Interface mutations in a minibinder designed against a Rotaria importin N-terminal domain-containing protein

Target sequence: MESSSDLRSMIEQTLTMIITPDQQLIEKGQTQLQALELLDTYALALTEISIDNKRDISIRQLAGVLLRKYVSKHWTKDIENFIEPEVPEQVCR

Starting binder sequence: NPLSLSEEEMIEAARRLLSASKEDVREYKELKERGEGEDEEEIRELREFIDNIKDVLRALMKKFGPDDPELQEDFAEVVEEIE

Predicted structure:
Amino acid sequence: MESSSDLRSMIEQTLTMIITPDQQLIEKGQTQLQALELLDTYALALTEISIDNKRDISIRQLAGVLLRKYVSKHWTKDIENFIEPEVPEQVCR
Amino acid sequence: NPLSLSEEEMIEAARRLLSASKEDVREYKELKERGEGEDEEEIRELREFIDNIKDVLRALMKKFGPDDPELQEDFAEVVEEIE
């Protein structure tokens, strides 16, 4: 069954697919990532990949970008997105 | 409760990111000061990674910083070190 170490391996494989210059692999990796981000330990796995200095920097950066998107979606959305749908600063001087 | 579980997970993630950021910042400064011919691409990629982690840390500071002054102080130290 899935365990946290299995999740990290699946995410690493998925990220590798996404950075490969092959459109079919990129699309498959993005679809796999959508399923993986539903798991409770997804953010922790991204963190562990991001901090692994033995991992390729391209993989670490992608994991960090995905972690930033996750945090923005789940943590800042409740705080920042409750009343401001448009730009109030349309006056540029 | 998903929020309770996510909070503990994100705090742990923040501490791990903080530790990794300090190491990466030191490497970035070392490479940038030598500056010559080693890996200009590596320096740029490392800077982009550091900037991305800084954005993650700022988001976490907005959420958890008011309730955890020690964590906020640690985040501010790392962010200032990066500039």

The target comes from a Rotaria importin N-terminal domain-containing protein, and the binder has 83 residues. The site is largely helical, with nonpolar target residues such as Ile51, Ile57, Leu67, Val71 and Trp75 lying among polar and charged ones such as Thr47, Glu48, Arg60, Gln61 and Arg68. The binder meets it with its first and second helices. All structures and effects on binding described here are computed, not measured.

Each step mutates the best design so far, initially the starting binder, and is compared with it. Mutations are kept only where stated.

The first step is N52S. Asn52, in the binder's second helix, hydrogen bonds to the backbone of the target's Gly64 and rests against Val65. The variant is a poorer predicted binder and has no reliable placement on the target. Serine is also polar, but it is probably too short to reach the same backbone group while covering the valine.

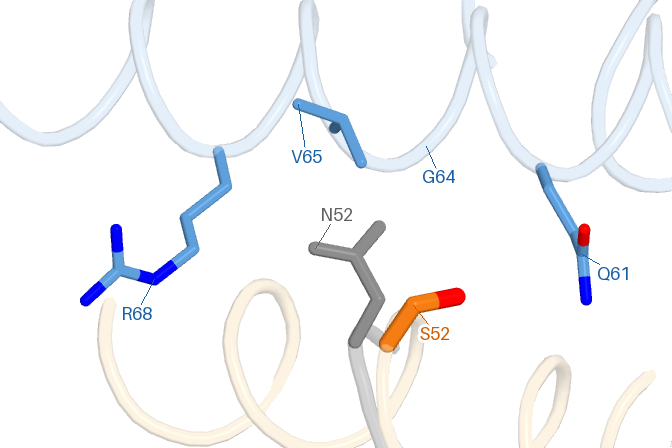
N52S beside target Gln61, Gly64, Val65 and Arg68, with the old side chain in gray, the new one in orange and target residues in blue. In every panel, a dashed line is a polar contact in that particular model; the text follows the consensus of the predictions, so the two can differ.

Step 2 combines D24E/E48T/F49E. The binder's Asp24 forms a salt bridge with target Arg60, its Glu48 hydrogen bonds to Gln61, and its Phe49 lies against Ser50, Ile57, Arg60 and Gln61. Predicted affinity decreases, and the binding mode becomes uncertain. Replacing a well-packed ring with a carboxylate is a plausible cause, although the altered reach of the two polar side chains could also contribute.

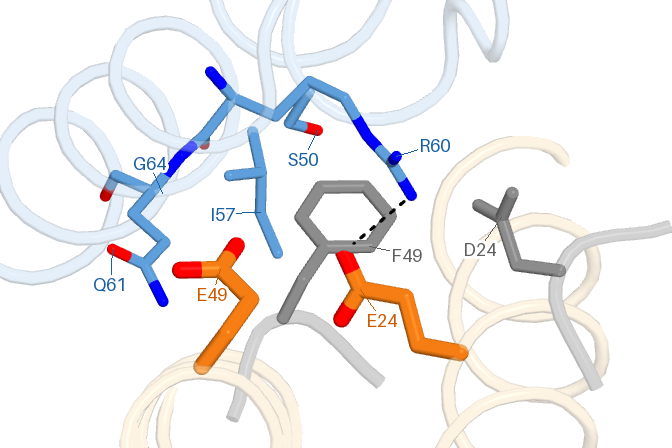
F49E and D24E near target Ser50, Ile57, Arg60 and Gln61.

Step 3 introduces E7Y/D55N/K63F. Binder Glu7 only grazes the target's Trp75, Lys63 lies against that tryptophan, and Asp55 pairs with target Arg68. The combination is expected to hurt, and it yields no dependable model of the complex. Asparagine cannot supply the charge for a salt bridge, and the new aromatic rings may crowd Trp75, but these effects cannot be separated.

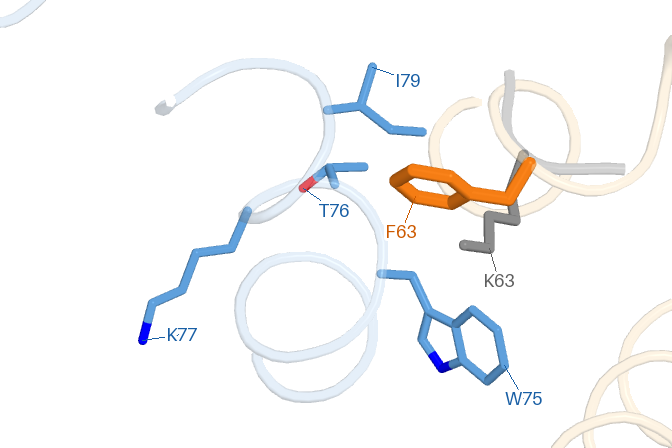
K63F near target Trp75, Thr76 and Ile79, with the variant laid onto the earlier design's pose.

Step 4 is L60D, at a second-helix leucine that contacts the target's Val71. This mutation is predicted to be damaging, leaving the binder's position unresolved. Aspartate probably pays to shed its water beside a nonpolar valine that offers no charge or hydrogen bond in return.

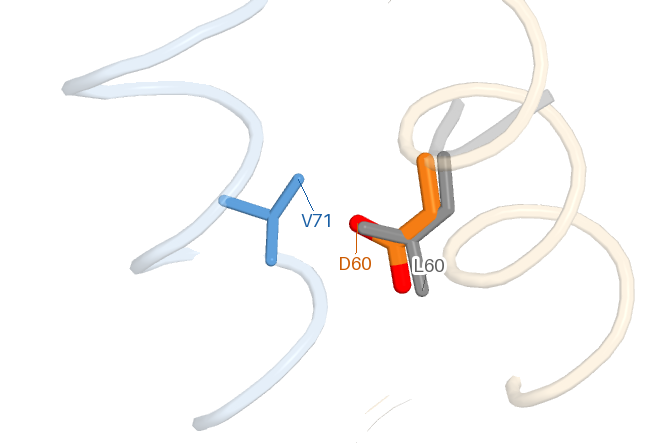
L60D beside target Val71.

Step 5 makes L17D/I53W/K62Q. Leu17, in the binder's first helix, sits against target Thr47 and Ile51. In the second helix, Ile53 just brushes target Gly64, and Lys62 has no consistent partner. The variant comes out behind in the prediction, with no trustworthy pose. Either a charge in the leucine's nonpolar seat or a bulky ring near the target's helix could account for this.

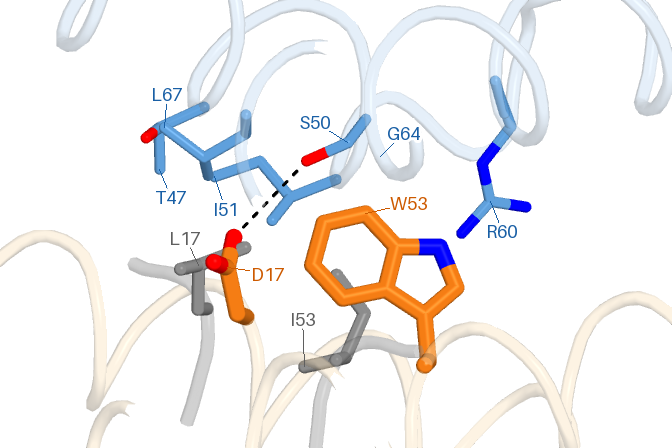
L17D and I53W near target Thr47, Ile51, Gly64 and Leu67.

Step 6 changes the same leucine alone, with L17V, keeping a nonpolar residue opposite the target's Thr47 and Ile51. Predicted affinity falls, and the binder cannot be placed with confidence. Hydrophobicity alone appears insufficient here: valine has less reach than leucine, and its branch next to the backbone suits a helix less well.

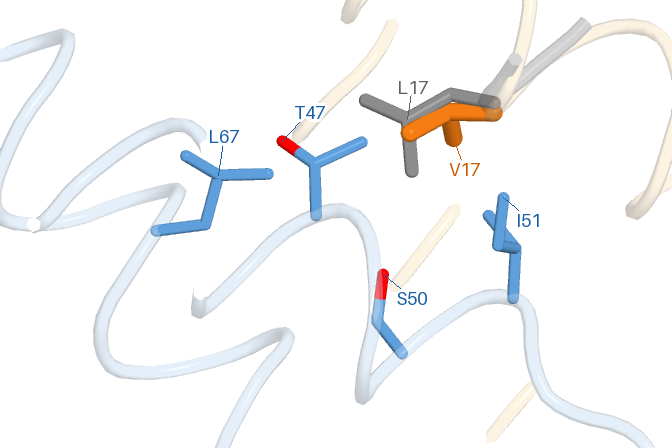
L17V near target Thr47, Ser50, Ile51 and Leu67.

Step 7 combines A13V/E45Q/F49H. Binder Ala13 touches target Thr47, Glu45 lies on Ile57, and Phe49 occupies the patch formed by Ser50, Ile57, Arg60 and Gln61. The variant is a far better predicted binder and becomes the best design so far, with all three mutations carried forward. His49 keeps the phenylalanine's contacts and adds hydrogen bonds to the backbone of target Ser50 and Arg60. Gln45 stays on Ile57 and hydrogen bonds to target Ser58, while Val13 only skims Leu44 and Thr47.

The pose also shifts, separating binder Glu9 from target Leu44 and binder Leu60 from target Val71. A ring that both packs and hydrogen bonds seems well suited to a patch with exposed backbone, but the gain cannot be assigned to any one mutation.

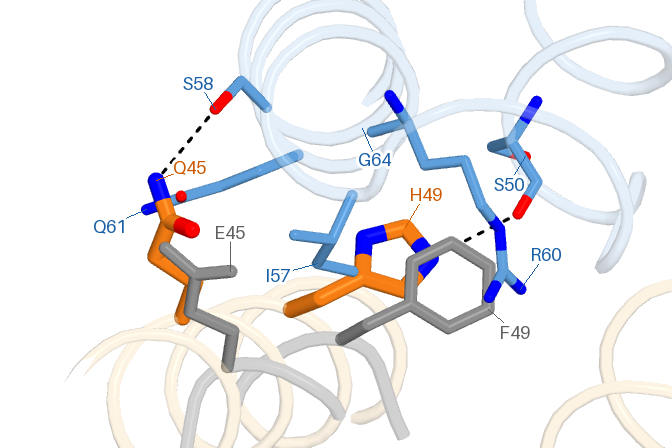
F49H and E45Q among target Ser50, Ile57, Ser58, Arg60 and Gln61.

Step 8 is R16P. Arg16, in the binder's first helix, forms a salt bridge with the target's Glu48 and lies along Ile51. The change is expected to hurt. Pro16 has neither interaction and touches target Thr47 instead. Proline also lacks the backbone NH that a helix needs, so local distortion is a likely part of the cost.

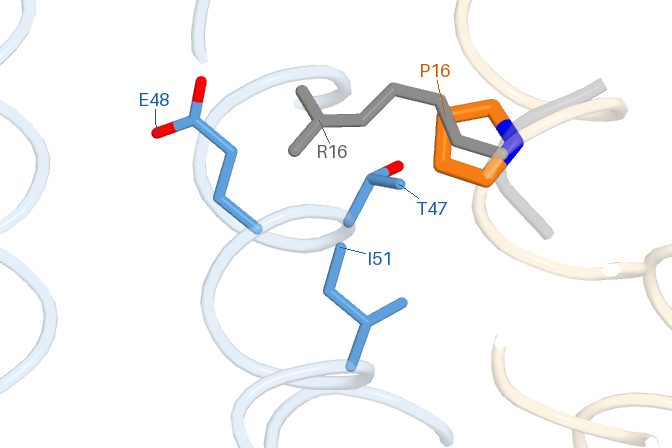
R16P near target Thr47, Glu48 and Ile51.

Step 9 makes L17W, at a binder leucine that now contacts target Thr47 and Leu67. The variant comes out behind in the prediction. Trp17 keeps both neighbors and reaches Ile51, and binder Pro2 and Leu3 meet target Trp75 and Ala43, respectively. However, binder Met10 leaves Trp75, and the Arg16 salt bridge is lost. Together with the valine result, this suggests a space that fits leucine, where a larger ring disturbs nearby interactions.

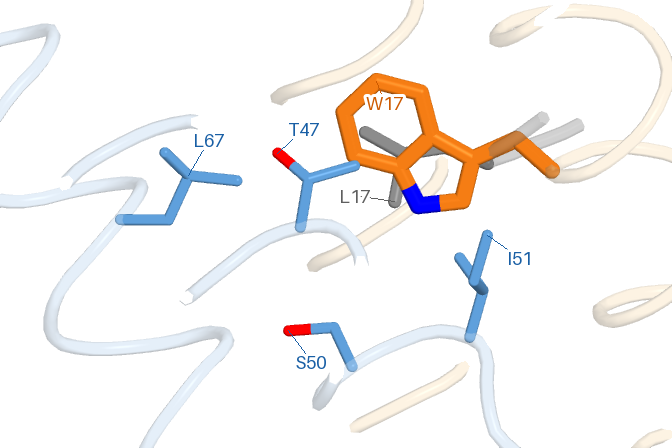
L17W among target Thr47, Ser50, Ile51 and Leu67.

Step 10 introduces N1Y/L5F/L46R. In the binder's N-terminal loop, Asn1 hydrogen bonds to target His74, and Leu5 nestles against Ala43, Leu44 and Trp75. Leu46, in the second helix, touches target Ile57. Predicted affinity decreases. Neither new aromatic residue holds a steady contact, and Arg46, though still on Ile57, brings positive charge close to the target's Arg60.

Binder Glu9 and Glu12 pick up contacts around target Leu44, but Arg16 comes away from target Ile51 and Val56 from target Leu67. Both the detached loop and charge repulsion are plausible causes.

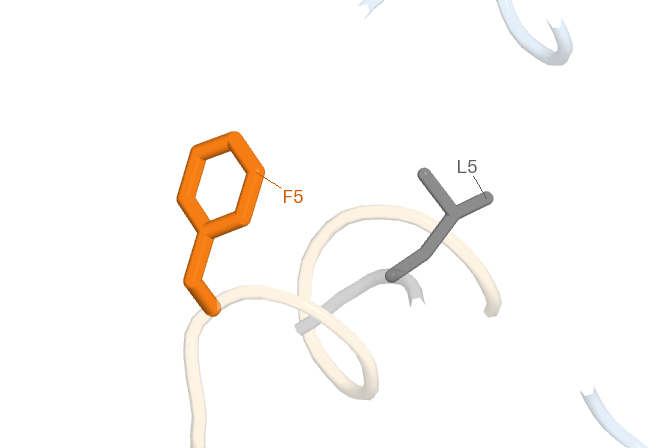
L5F, with the old binder laid onto the new pose and no target residue close enough to be drawn.

Step 11 is E48Q/L60W/K63T, all in the second helix. Binder Glu48 hydrogen bonds to target Gln61, Leu60 now rests on Trp75, and Lys63 makes only glancing contact with Asp78. The result is a poorer predicted binder. Gln48 preserves the hydrogen bond, Trp60 lies against target Ala43 and Val71, and Thr63 meets Trp75. The pose shifts, bringing binder Val13 onto target Thr47 and Ala59 onto target Val71. The larger ring may force this movement, but the contacts do not explain the decline.

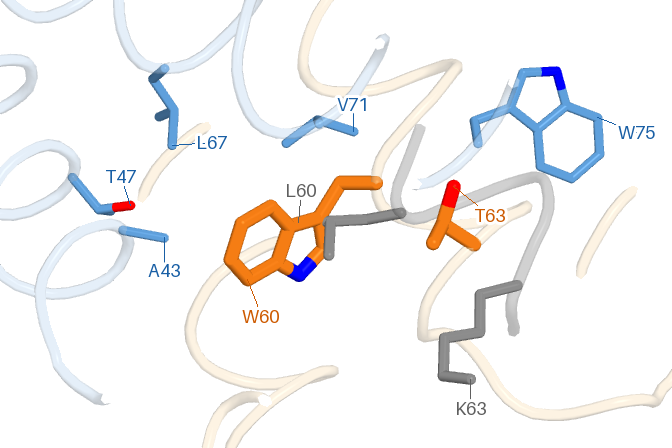
K63T and L60W near target Ala43, Val71 and Trp75, with the old binder laid onto the new pose.

Step 12 combines V13S/N52F/V56W. Binder Val13 lightly touches target Leu44 and Thr47. Asn52 hydrogen bonds to the target's Gly64 backbone and Arg68 while also contacting Val65, and Val56 sits against Leu67 and Arg68. The combination is predicted to be severely damaging, and no credible pose emerges. Phenylalanine cannot make the asparagine's hydrogen bonds, and two large rings on successive turns probably keep the binder's helix from approaching the target's. Their separate shares, and that of the serine, are unknown.

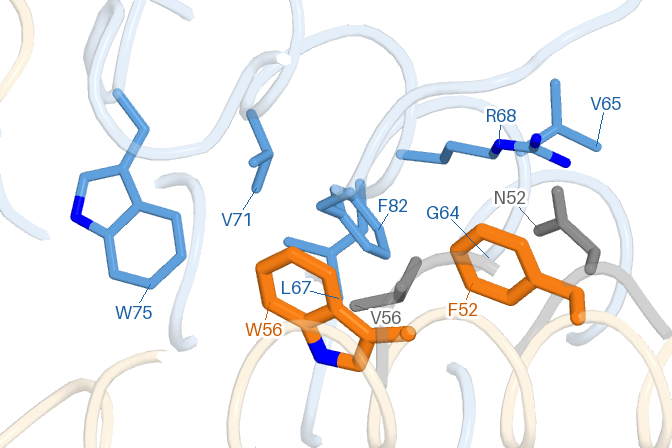
N52F and V56W near target Gly64, Val65, Leu67 and Arg68.

Step 13 makes R16I, replacing the binder arginine that pairs with target Glu48 and touches Ile51. Predicted affinity drops. Ile16 contacts target Thr47 and Ile51 but forms no salt bridge. The missing charge need not be the cause, since isoleucine branches next to the backbone and may fit this helical position awkwardly.

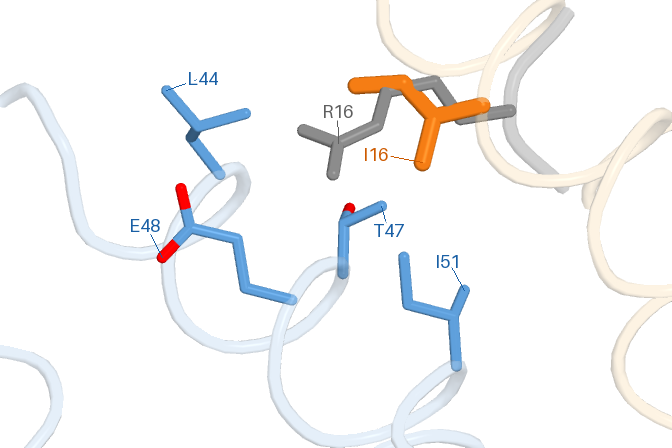
R16I near target Leu44, Thr47, Glu48 and Ile51.

Step 14 introduces L5I/I53L/L60Y. The binder's Leu5 contacts target Ala43, Leu44 and Trp75, its Ile53 grazes Ser50 and Gly64, and its Leu60 lies on Trp75. These changes are expected to hurt. Ile5 retains only Leu44, Leu53 barely reaches Ser50, and Tyr60 stays on Trp75. In a shifted pose, binder Val13 and Ala59 gain target Thr47 and Val71, respectively, but Asn52 loses its hydrogen bond to target Arg68. That loss and the reduced loop packing may outweigh the additions.

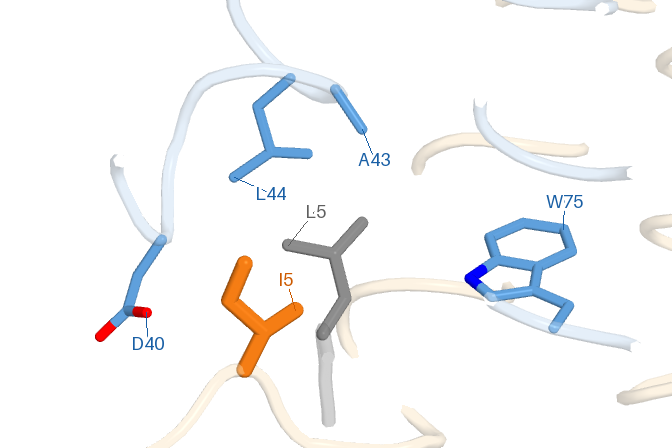
L5I near target Asp40, Ala43, Leu44 and Trp75.

Step 15 is N1L/L5M/I53L. Binder Asn1 hydrogen bonds to target His74, Leu5 covers Ala43, Leu44 and Trp75, and Ile53 lies at the margin of Ser50 and Gly64. The variant is a poorer predicted binder. Met5 reproduces the leucine's contacts and binder Ser4 gains a hydrogen bond to target Tyr70, but Leu1 has no stable partner and Leu53 only skims Ser50. The bond between binder Asn52 and target Arg68 again disappears. Both variants containing I53L share this loss, which hints that Ile53 helps position its neighbor, although I53L is never tested alone.

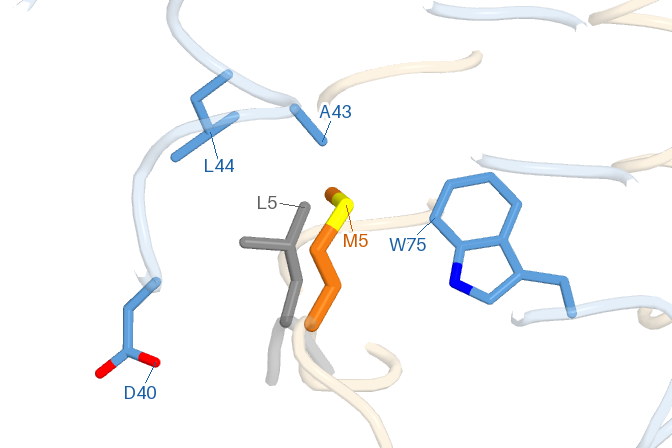
L5M near target Asp40, Ala43, Leu44 and Trp75.

Step 16 makes M10Q, at a first-helix methionine that lies against the target's Trp75. The mutation is predicted to be advantageous and is carried forward in the new best design so far. Gln10 remains on Trp75. Binder Val13 now packs against target Thr47 and Trp75, and Ala59 reaches target Thr76, while Val56 loses target Leu67. Glutamine is similar to methionine in length, and its polar tip may suit a partly exposed position while letting neighboring residues settle closer.

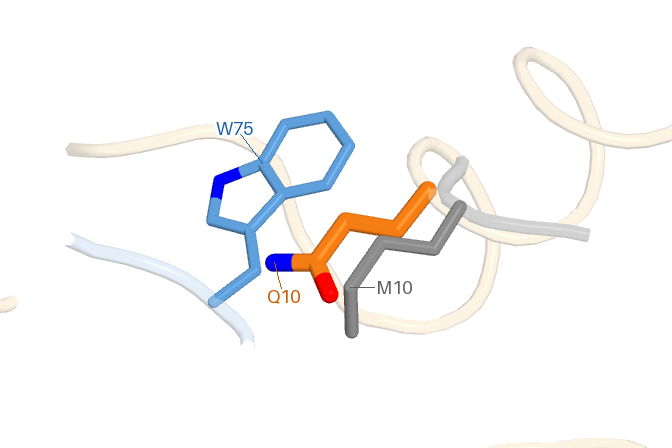
M10Q beside target Trp75.

Step 17 is K63M. In the current design, Lys63 of the binder's second helix hydrogen bonds to the backbone of target Trp75. The variant comes out behind in the prediction. Met63 lies against the tryptophan without that bond, and binder Ala59 and Leu60 lose their respective contacts with target Thr76 and Val71. The lysine's amino group probably helps secure this end of the helix in a way that nonpolar contact does not replace.

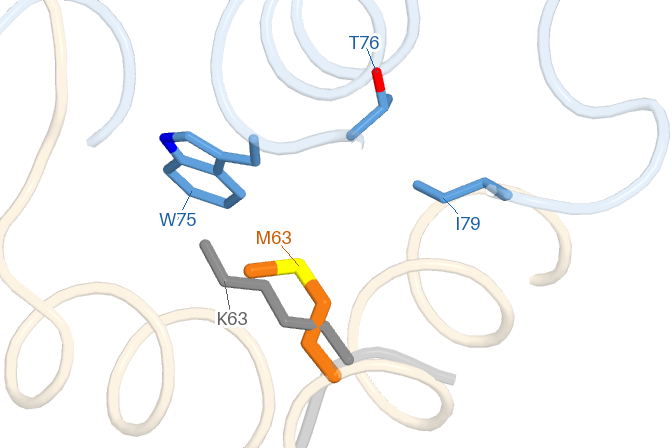
K63M near target Trp75, Thr76 and Ile79.

Step 18 makes R16L, at the binder arginine that still pairs with target Glu48 and rests on Ile51. The mutation is predicted to be tolerated, with essentially no change, and Arg16 is retained. Leu16 contacts target Thr47 and Ile51, binder Ser4 meets target Trp75, and Leu60 leaves target Val71. The salt bridge thus appears replaceable. Leucine and arginine both favor helices more than isoleucine or proline does, which could explain the series, although leucine is tested with Gln10 present and the other replacements with Met10.

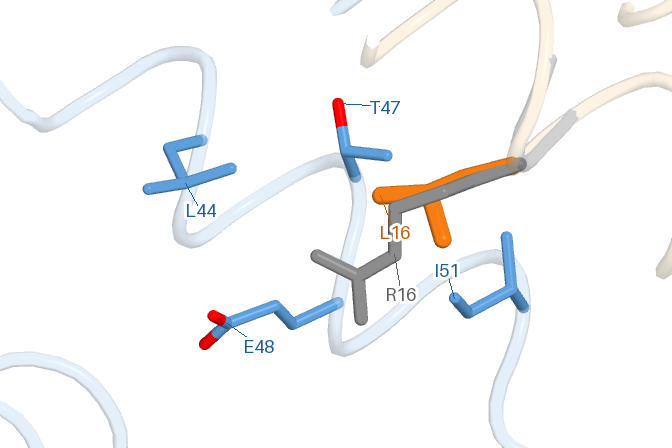
R16L near target Leu44, Thr47, Glu48 and Ile51.

The best design overall is that of step 16, carrying M10Q/A13V/E45Q/F49H. It is a far better predicted binder than the starting design, and its interface is modelled with confidence.

Final binder sequence: NPLSLSEEEQIEVARRLLSASKEDVREYKELKERGEGEDEEEIRQLREHIDNIKDVLRALMKKFGPDDPELQEDFAEVVEEIE

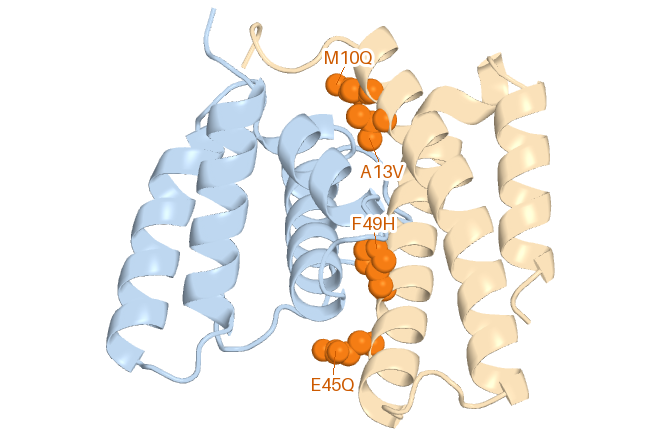
The whole final complex, with the target in pale blue, the binder in pale orange and the side chains that differ from the start as orange spheres.

Against this target, the predictions favor a second helix whose side chains combine packing with hydrogen bonding, particularly to exposed backbone. Binder His49 serves the target's Ser50 and Arg60, Asn52 serves Gly64 and Arg68, and Lys63 serves Trp75. Binder Gln45 and Glu48 add hydrogen bonds to target Ser58 and Gln61, while Asp24 and Asp55 balance target Arg60 and Arg68. The single-mutation evidence in this group is for Asn52 and Lys63; His49 and Gln45 are supported only jointly with Val13.

The nonpolar contacts appear to need moderate size. The predictions favor leucine at binder position 17, against target Thr47 and Leu67, and at position 60, against Val71 and Trp75. Around Trp75 they prefer Gln10 to methionine, with binder Leu5 and Val13 packing alongside. Position 16 accepts arginine or leucine over target Ile51.

The predictions argue against shortening Asn52 or Leu17, placing a carboxylate at position 60, putting proline or isoleucine at 16, and exchanging Lys63 for a nonpolar residue. Evidence from combined mutations also cautions against positive charge near target Arg60 and large rings at binder positions 52, 56 and 60. Added bulk or contact is not in itself rewarded: the favored changes stay fairly close to the original size and keep or add polar interactions.